# Designing a minibinder for an enoyl-CoA hydratase/isomerase family protein

How can a small protein satisfy an exposed strand edge, a greasy patch and a rim of charges all at once? That is the problem posed by this site on an enoyl-CoA hydratase/isomerase family protein from Actinomycetes.

The target sequence, possibly a single domain, is: MSTQADTSPRFSVTRTTPALWRVTFDNPPINLVDPLMVVELHQLLTEIEQDHHVAVIVFESANPDFFLNHVDVAADPSPLTALPTAPSPFHHWTNLLIRISKLPAVTISAIRGRARAAGSELALATDIRFASRERAILGQFEVGFAAIPGGGPSSRLPTIVGRGRALEILLGSRPVE

The starting 63-residue minibinder is: MKTLKDVLSEAVVKYAEENTDEDDIELVINEDGGIDIIYKSEDRFDLEAFVKVLLEAQEEYNQ

The two are predicted to dock like this:
């Protein structure tokens, strides 16, 4: 057994203003999602949910080649015991994505480099994916991202489908009373 | 009544629509309602300008 587990924070949080928090992933060498990161993210989400000023949260990466990678299957799972008992190890990750999707602030994934597997799932859980075509490499996320490298009919915007339809999708359908 | 998140989401759509016709960005609204904003080149990737638009909308909402 290793004599000491690495407990370095898996991301940093910069509160640029009371309304804007930036979460910068930094888990060298390739930003794998390990159990400690999952626990730290759950703790962060609790802090966000209790804050009355945060309006915009940006998830980004200190690594120019990786936004966020797949789960580190070799990592020690013991940090997960700090979370409530769950039906399976996967529950903590799935619950985290659900919590992100329900945050009261607008969430942005600012993507440079690769977002793979679990990393692409987190990006899809945020409201906005903000990326450059030259830098972002989005594995299975490419289907959900709907952008097609190389152009063609699938690269056309659906004309935003009209502003009203886009708002109904984002805000839910609400009949006028 | 609009929430802050509703107002910020509207600002995102407006920002993207204003920039779509300039060949600078691509906007995709996904079936689940998420928004993809893709700059065509890294030289045009300006997260700070984008976030500033959102923060200005938030400030107006709170006035």
């Amino acid at each position: 057994m290793s004599t000491q587990a690495d407990t370095s924070p898996r991301f940093s949080v910069t509160r640029t203003t009371p309304a804007l928090w930036r979460v910068t992933f930094d888990n060298p060498p390739i930003n794998l999602v390990d159990p400690l990161m999952v626990v730290e993210l759950h703790q962060l989400l609790t802090e966000i949910e209790q804050d009355h000023h945060v309006a915009v949260i940006v998830f980004e990466s200190a690594n120019p080649d990786f936004f966020l990678n797949h789960v580190d299957v070799a990592a020690d799972p013991s940090p997960l015991t700090a979370l409530p008992t769950a039906p399976s190890p996967f529950h903590h990750w799935t619950n985290l994505l659900i919590r992100i999707s329900k945050l009261p602030a607008v969430t942005i994934s600012a993507i440079r480099g690769r977002a793979r597997a679990a990393g692409s799932e987190l990006a899809l859980a945020t409201d906005i994916r903000f990326a450059s075509r030259e830098r972002a490499i989005l594995g299975q996320f490419e289907v959900g991202f709907a952008a097609i490298p190389g152009g063609g009919p699938s690269s056309r915007l659906p004309t935003i489908v009209g502003r009203g339809r886009a708002l109904e999708i984002l805000l839910g359908s609400r009949p006028v009373e | 009544m609009k929430t802050l998140k509703d107002v910020l989401s509207e600002a995102v759509v407006k920002y993207a629509e204003e920039n779509t016709d300039e060949d600078d960005i691509e906007l995709v609204i996904n079936e689940d309602g998420g928004i993809d904003i893709i700059y065509k080149s890294e030289d045009r990737f300006d997260l700070e300008a984008f976030v500033k638009v959102l923060l200005e909308a938030q400030e107006e909402y709170n006035q």

The binder's second strand pairs with the target backbone from Asp127 to Arg133, while its two helices cover hydrophobic target residues including Leu20, Val106 and Phe130. All structures and changes in binding here come from computation, not experiment.

A script chooses the replacements. Each candidate is built from and compared with the working design, the best so far, and its replacements carry forward only if it takes over that role.

## The paired strand and first helix

What does p.Ile35Val/p.Glu48Asp do? Predicted binding stays about the same. Both side chains shorten, but Val35 keeps the backbone hydrogen bonds to target Asp127 and Arg129, and Asp48 keeps the salt bridge to target Arg22.

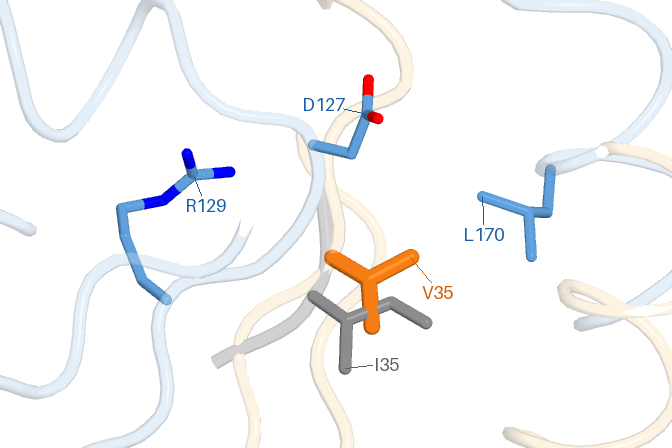
Replacement p.Ile35Val, with the old side chain gray, the new one orange, and target Asp127, Arg129 and Leu170 blue. These views use one predicted model apiece and draw its polar contacts as dashes; the text counts only contacts that most of the models share.

How does p.Leu8Trp/p.Glu26Leu fare? It is a poorer predicted binder. Trp8 still touches target Val106 and adds Ala105, but Leu26 gives up the salt bridge to target Arg133. Losing that charge pair may outweigh the added packing.

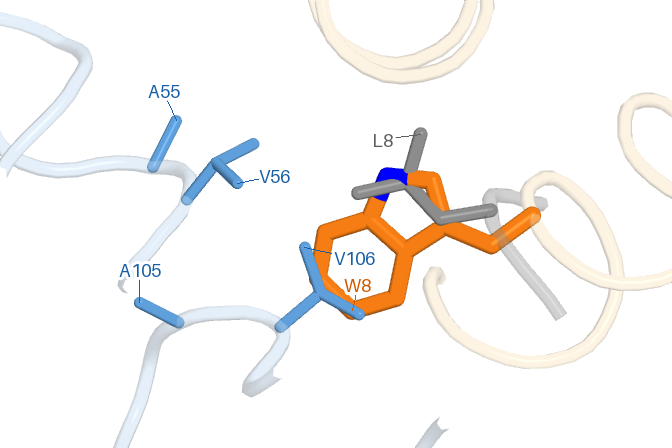
Replacement p.Leu8Trp with target Ala55, Val56, Ala105 and Val106.

What about p.Leu4Ile/p.Ser41Thr? The modelled interface is about as good as before. Binder position 4 loses a glancing touch on target Ala55, and position 41 only brushes the target with either side chain.

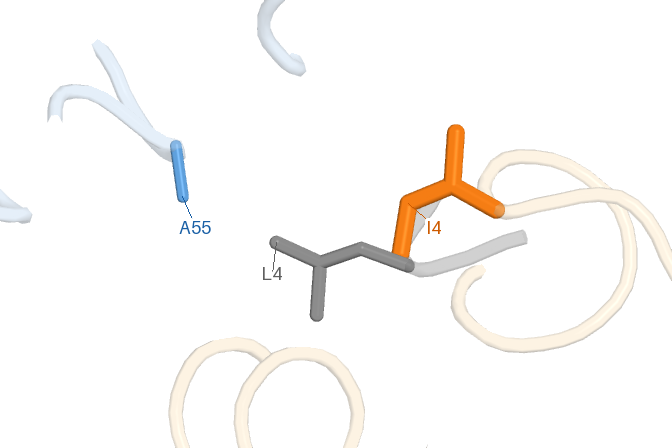
Replacement p.Leu4Ile with target Ala55.

Does p.Ala16Gly/p.Asn30Tyr matter? It is predicted to strengthen binding, and becomes the working design. Position 16 makes no lasting target contact either way, while Tyr30 grazes target Arg129, as asparagine does. The binder shifts, but the contacts do not explain the gain.

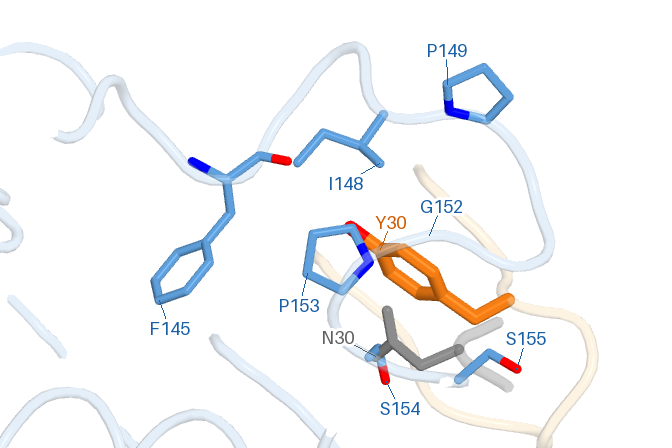
Replacement p.Asn30Tyr with target residues including Phe145, Ile148 and Pro149.

## The paired strand and second helix

What follows from p.Ile35Lys/p.Asp36Gln/p.Lys40Pro/p.Leu55Val? The modelled interface deteriorates. Lys35 preserves the strand pairing, but Gln36 trades a salt bridge with target Arg129 for a hydrogen bond, and the shorter Val55 loses target Ala19. Either loss could contribute, as could proline's constraint on the loop.

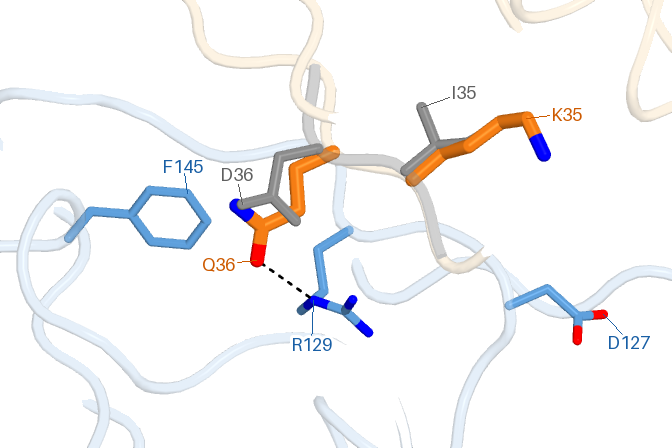
Replacements p.Ile35Lys/p.Asp36Gln with target Asp127, Arg129 and Phe145, the old binder overlaid on the new pose.

How does p.Tyr39Glu/p.Val51Ile compare? Expected binding is essentially unchanged. Glu39 retains tyrosine's contact with target Phe130 and its backbone bonds, suggesting that the ring is dispensable. Ile51 reaches target Val58 as well as Leu20, without a net benefit.

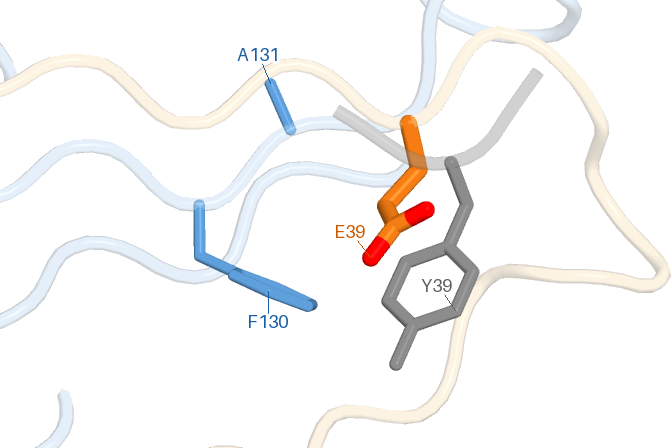
Replacement p.Tyr39Glu with target Phe130 and Ala131.

And p.Ile38Glu/p.Phe50Val? This candidate is a far poorer predicted binder. Glu38 gains a salt bridge to target Arg133 but loses Phe145. Val50 reaches only target Phe130, whereas phenylalanine also covers Ile108 and Ile128, so the hydrophobic center is probably underfilled.

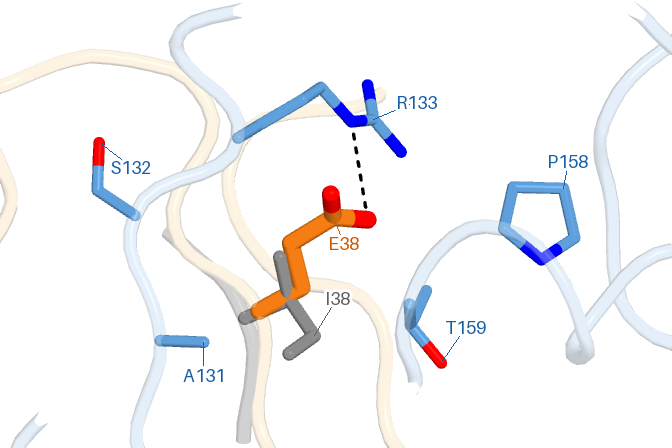
Replacement p.Ile38Glu, overlaid on the new pose, with target residues including Ala131, Ser132 and Arg133.

## Around target Asp127 and Arg129

What happens with p.Tyr15Ile/p.Glu31Tyr? It is expected to hurt greatly. Tyr31 adds a hydrogen bond to target Arg129, while Ile15 loses a light touch on target Phe130. The shifted binder gains some first-helix contacts but loses those of its Val12 and Leu47 with target Ile128 and Ala110, possibly a costly exchange.

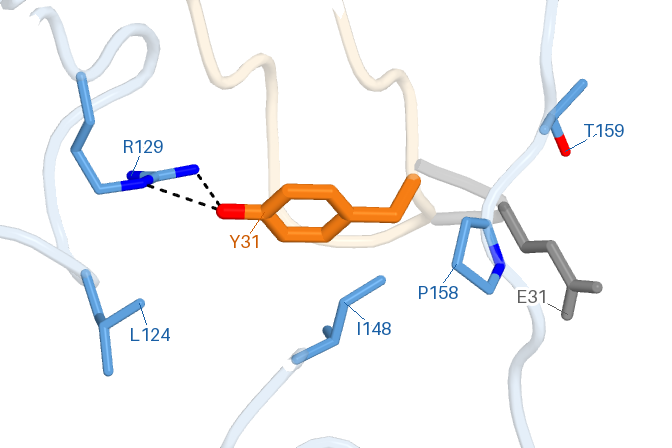
Replacement p.Glu31Tyr, overlaid on the new pose, with target residues including Leu124, Arg129 and Ile148.

Where does p.Lys5Arg/p.Asp36Lys lead? Predicted binding weakens sharply. Arg5 keeps the salt bridge to target Asp127, but not lysine's hydrogen bond to the target Leu103 backbone or its nearby packing. Lys36 replaces the acidic partner of target Arg129 with a positive charge, a likely mismatch.

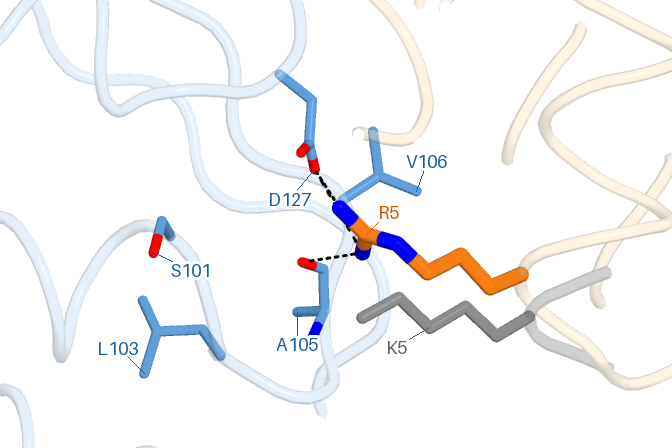
Replacement p.Lys5Arg, overlaid on the new pose, with target residues including Leu103, Val106 and Asp127.

What is the effect of p.Asp36Glu/p.Leu47Met? The modelled interface deteriorates severely. Yet Glu36 still pairs with target Arg129, and Met47 still rests against target Ala110 and Phe130. Binder Glu42 now lies near the like-charged target Glu134, but the contacts leave so large a loss mostly unexplained.

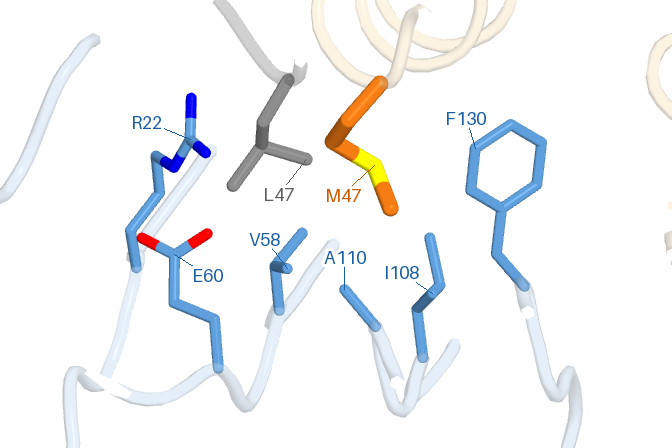
Replacement p.Leu47Met with target residues including Ile108, Ala110 and Phe130.

## The loops and hydrophobic face

Does p.Val28Ile/p.Phe45Ile make a difference? Predicted binding holds roughly steady. Position 28 stays clear of the target. Ile45 loses target Arg112 but keeps Phe130, Ala131 and Ser132, so an aromatic ring seems optional here.

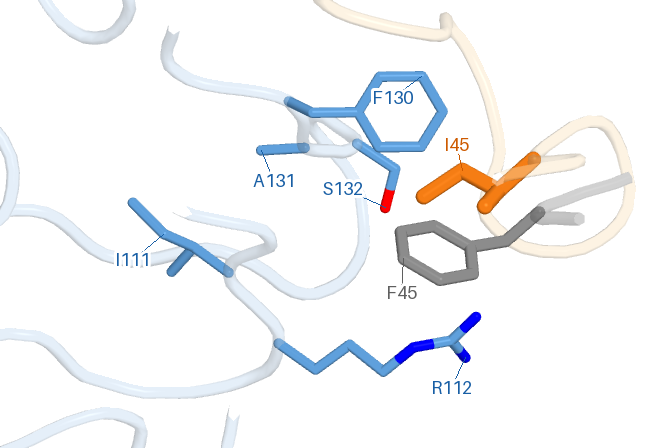
Replacement p.Phe45Ile with target Ile111, Arg112 and Phe130 through Ser132.

How about p.Lys5Tyr/p.Tyr30Arg/p.Ile38Val/p.Phe50Glu? Together they are predicted to weaken binding. Tyr5 loses the salt bridge to target Asp127, and Val38 loses target Phe145. Arg30 pairs with target Glu142 but approaches the positive Arg129. Glu50 drops target Ile108 and Ile128 and brings charge to a greasy patch, probably at a cost.

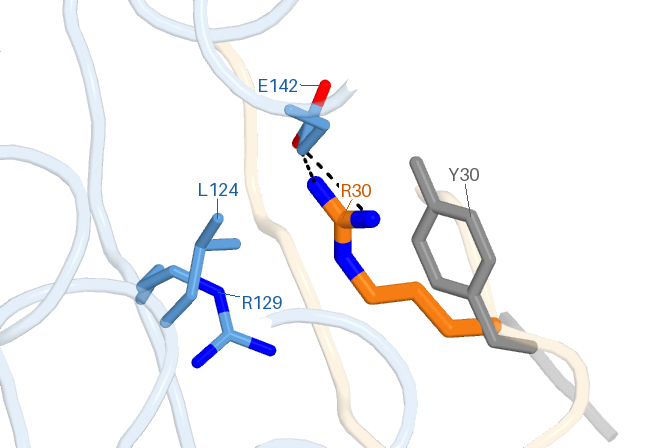
Replacement p.Tyr30Arg, overlaid on the new pose, with target Leu124, Arg129 and Glu142.

What comes of p.Asp32Asn/p.Glu42Asp? This is a better predicted binder and the new working design. Position 32 has no stable target contact before or after. Asp42 keeps glutamate's bonds to target Arg112, Ser132 and Glu134 and adds a salt bridge to Arg135. The shorter acid may fit better, though it is never tested alone.

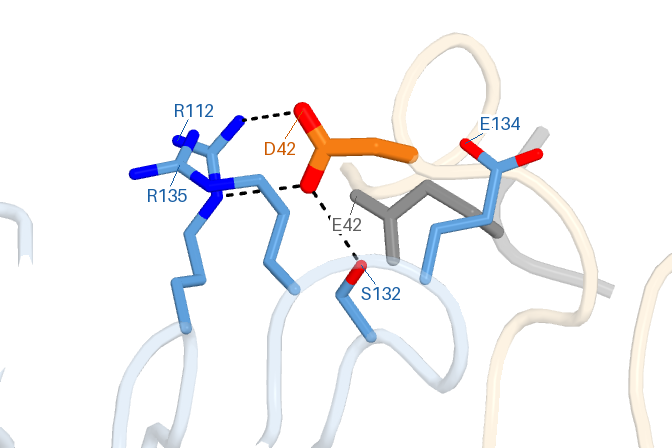
Replacement p.Glu42Asp with target Arg112, Ser132, Glu134 and Arg135.

How does p.Val13Ala/p.Lys40Pro turn out? It is expected to hurt substantially. Position 13 remains out of contact, and Pro40 skims target Arg133 and Glu134 as lysine does. Binder Lys5 loses its hold on target Ala105. Proline may strain the loop, but the local contacts offer no explanation.

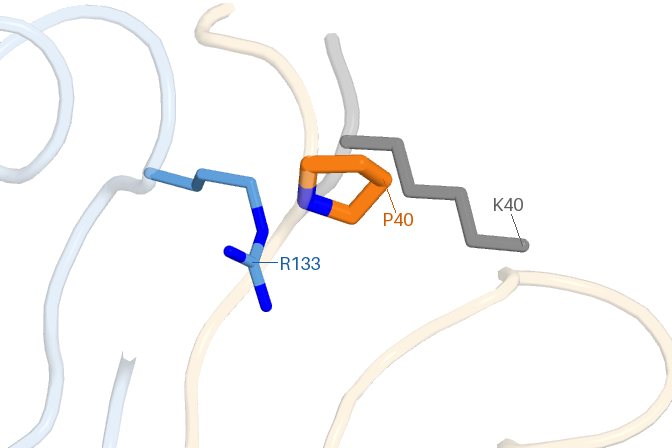
Replacement p.Lys40Pro with target Arg133.

What does p.Glu31Ala/p.Ile35Val/p.Asp36Glu/p.Phe45Leu bring? The result is a much poorer predicted binder. The strand pairing and the salt bridge to target Arg129 survive, while Leu45 loses target Arg112 and Ser132. Glu36 again accompanies a large loss, hinting that length matters there as well as charge.

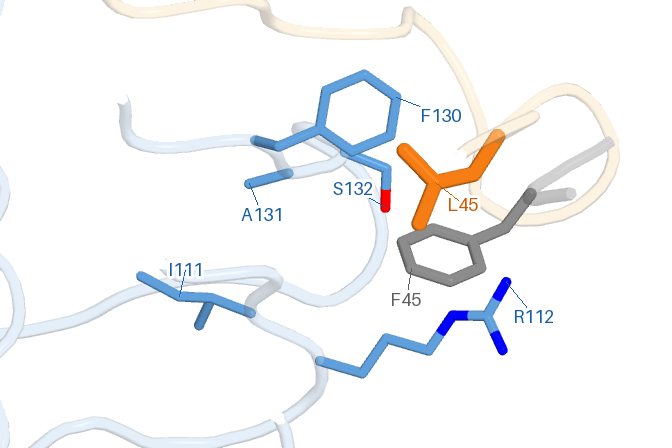
Replacement p.Phe45Leu with target Ile111, Arg112 and Phe130 through Ser132.

Does p.Glu31Pro/p.Ile37Phe change things? It is expected to be about neutral. Pro31 gives up only a faint touch on target Val176. Like isoleucine, Phe37 lies against target Phe130 and makes backbone hydrogen bonds to Arg129 and Ala131.

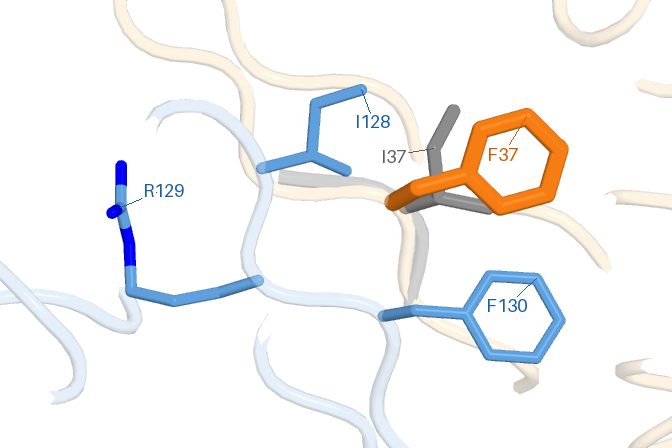
Replacement p.Ile37Phe, overlaid on the new pose, with target Ile128, Arg129 and Phe130.

And p.Ser9Ile/p.Glu31Pro/p.Phe45Ile/p.Val51Leu? The modelled interface improves, and all four replacements enter the working design. Ile9 meets target Val106, where serine has no lasting contact, and Leu51 extends from target Leu20 to Val58. Pro31 stays off the target, and Ile45 again loses target Arg112. Wider hydrophobic coverage is a plausible cause, but no replacement is isolated, and Ile51 also reaches target Val58 in a neutral candidate.

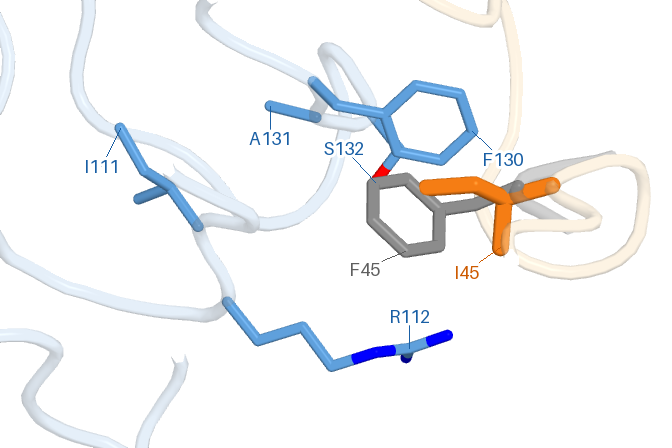
Replacement p.Phe45Ile with target Ile111, Arg112 and Phe130 through Ser132.

What results from p.Glu18Met/p.Tyr30Leu? Predicted binding weakens. Position 18 stays out of contact, while Leu30 loses tyrosine's light touches on target Phe145 and Ile169. In the shifted pose, binder Asp42 loses its hydrogen bonds and Ile45 leaves target Phe130, so the effect may be indirect.

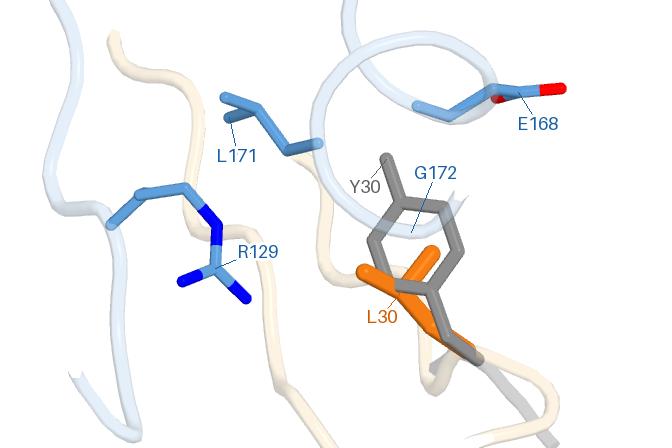
Replacement p.Tyr30Leu, overlaid on the new pose, with target Arg129, Glu168, Leu171 and Gly172.

## The whole interface

The best design overall carries p.Ser9Ile/p.Ala16Gly/p.Asn30Tyr/p.Glu31Pro/p.Asp32Asn/p.Glu42Asp/p.Phe45Ile/p.Val51Leu. It is a far better predicted binder than the start, with a confidently modelled interface.

Its sequence is: MKTLKDVLIEAVVKYGEENTDEDDIELVIYPNGGIDIIYKSDDRIDLEAFLKVLLEAQEEYNQ

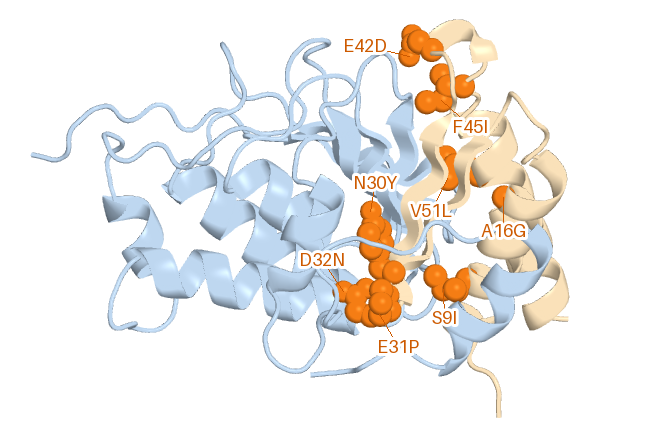
The whole final complex, with the target pale blue, the binder pale orange and side chains that differ from the start as orange spheres.

The predictions favor a binder whose positions 35, 37 and 39 pair with the target's strand edge. These bonds use the backbone, and the side chains tolerate some variety. Beside the strand, they favor hydrophobic binder residues: Ile45, Leu47 and the large Phe50 around target Phe130, Leu51 and Leu55 on target Leu20, and Leu8 and Ile9 on target Val106.

At the rim, the predictions favor complementary charges of suitable length. Binder Lys5 meets target Asp127, while binder Glu26, Asp36, Asp42 and an acid at 48 meet target Arg133, Arg129, Arg112 and Arg22, respectively.

Because replacements always come in groups, the warnings are inferences. The predictions argue against shrinking or charging binder Phe50, putting proline at 40, and replacing binder Lys5, Glu26, Tyr30, Ile38 or Asp36, the last even with glutamate.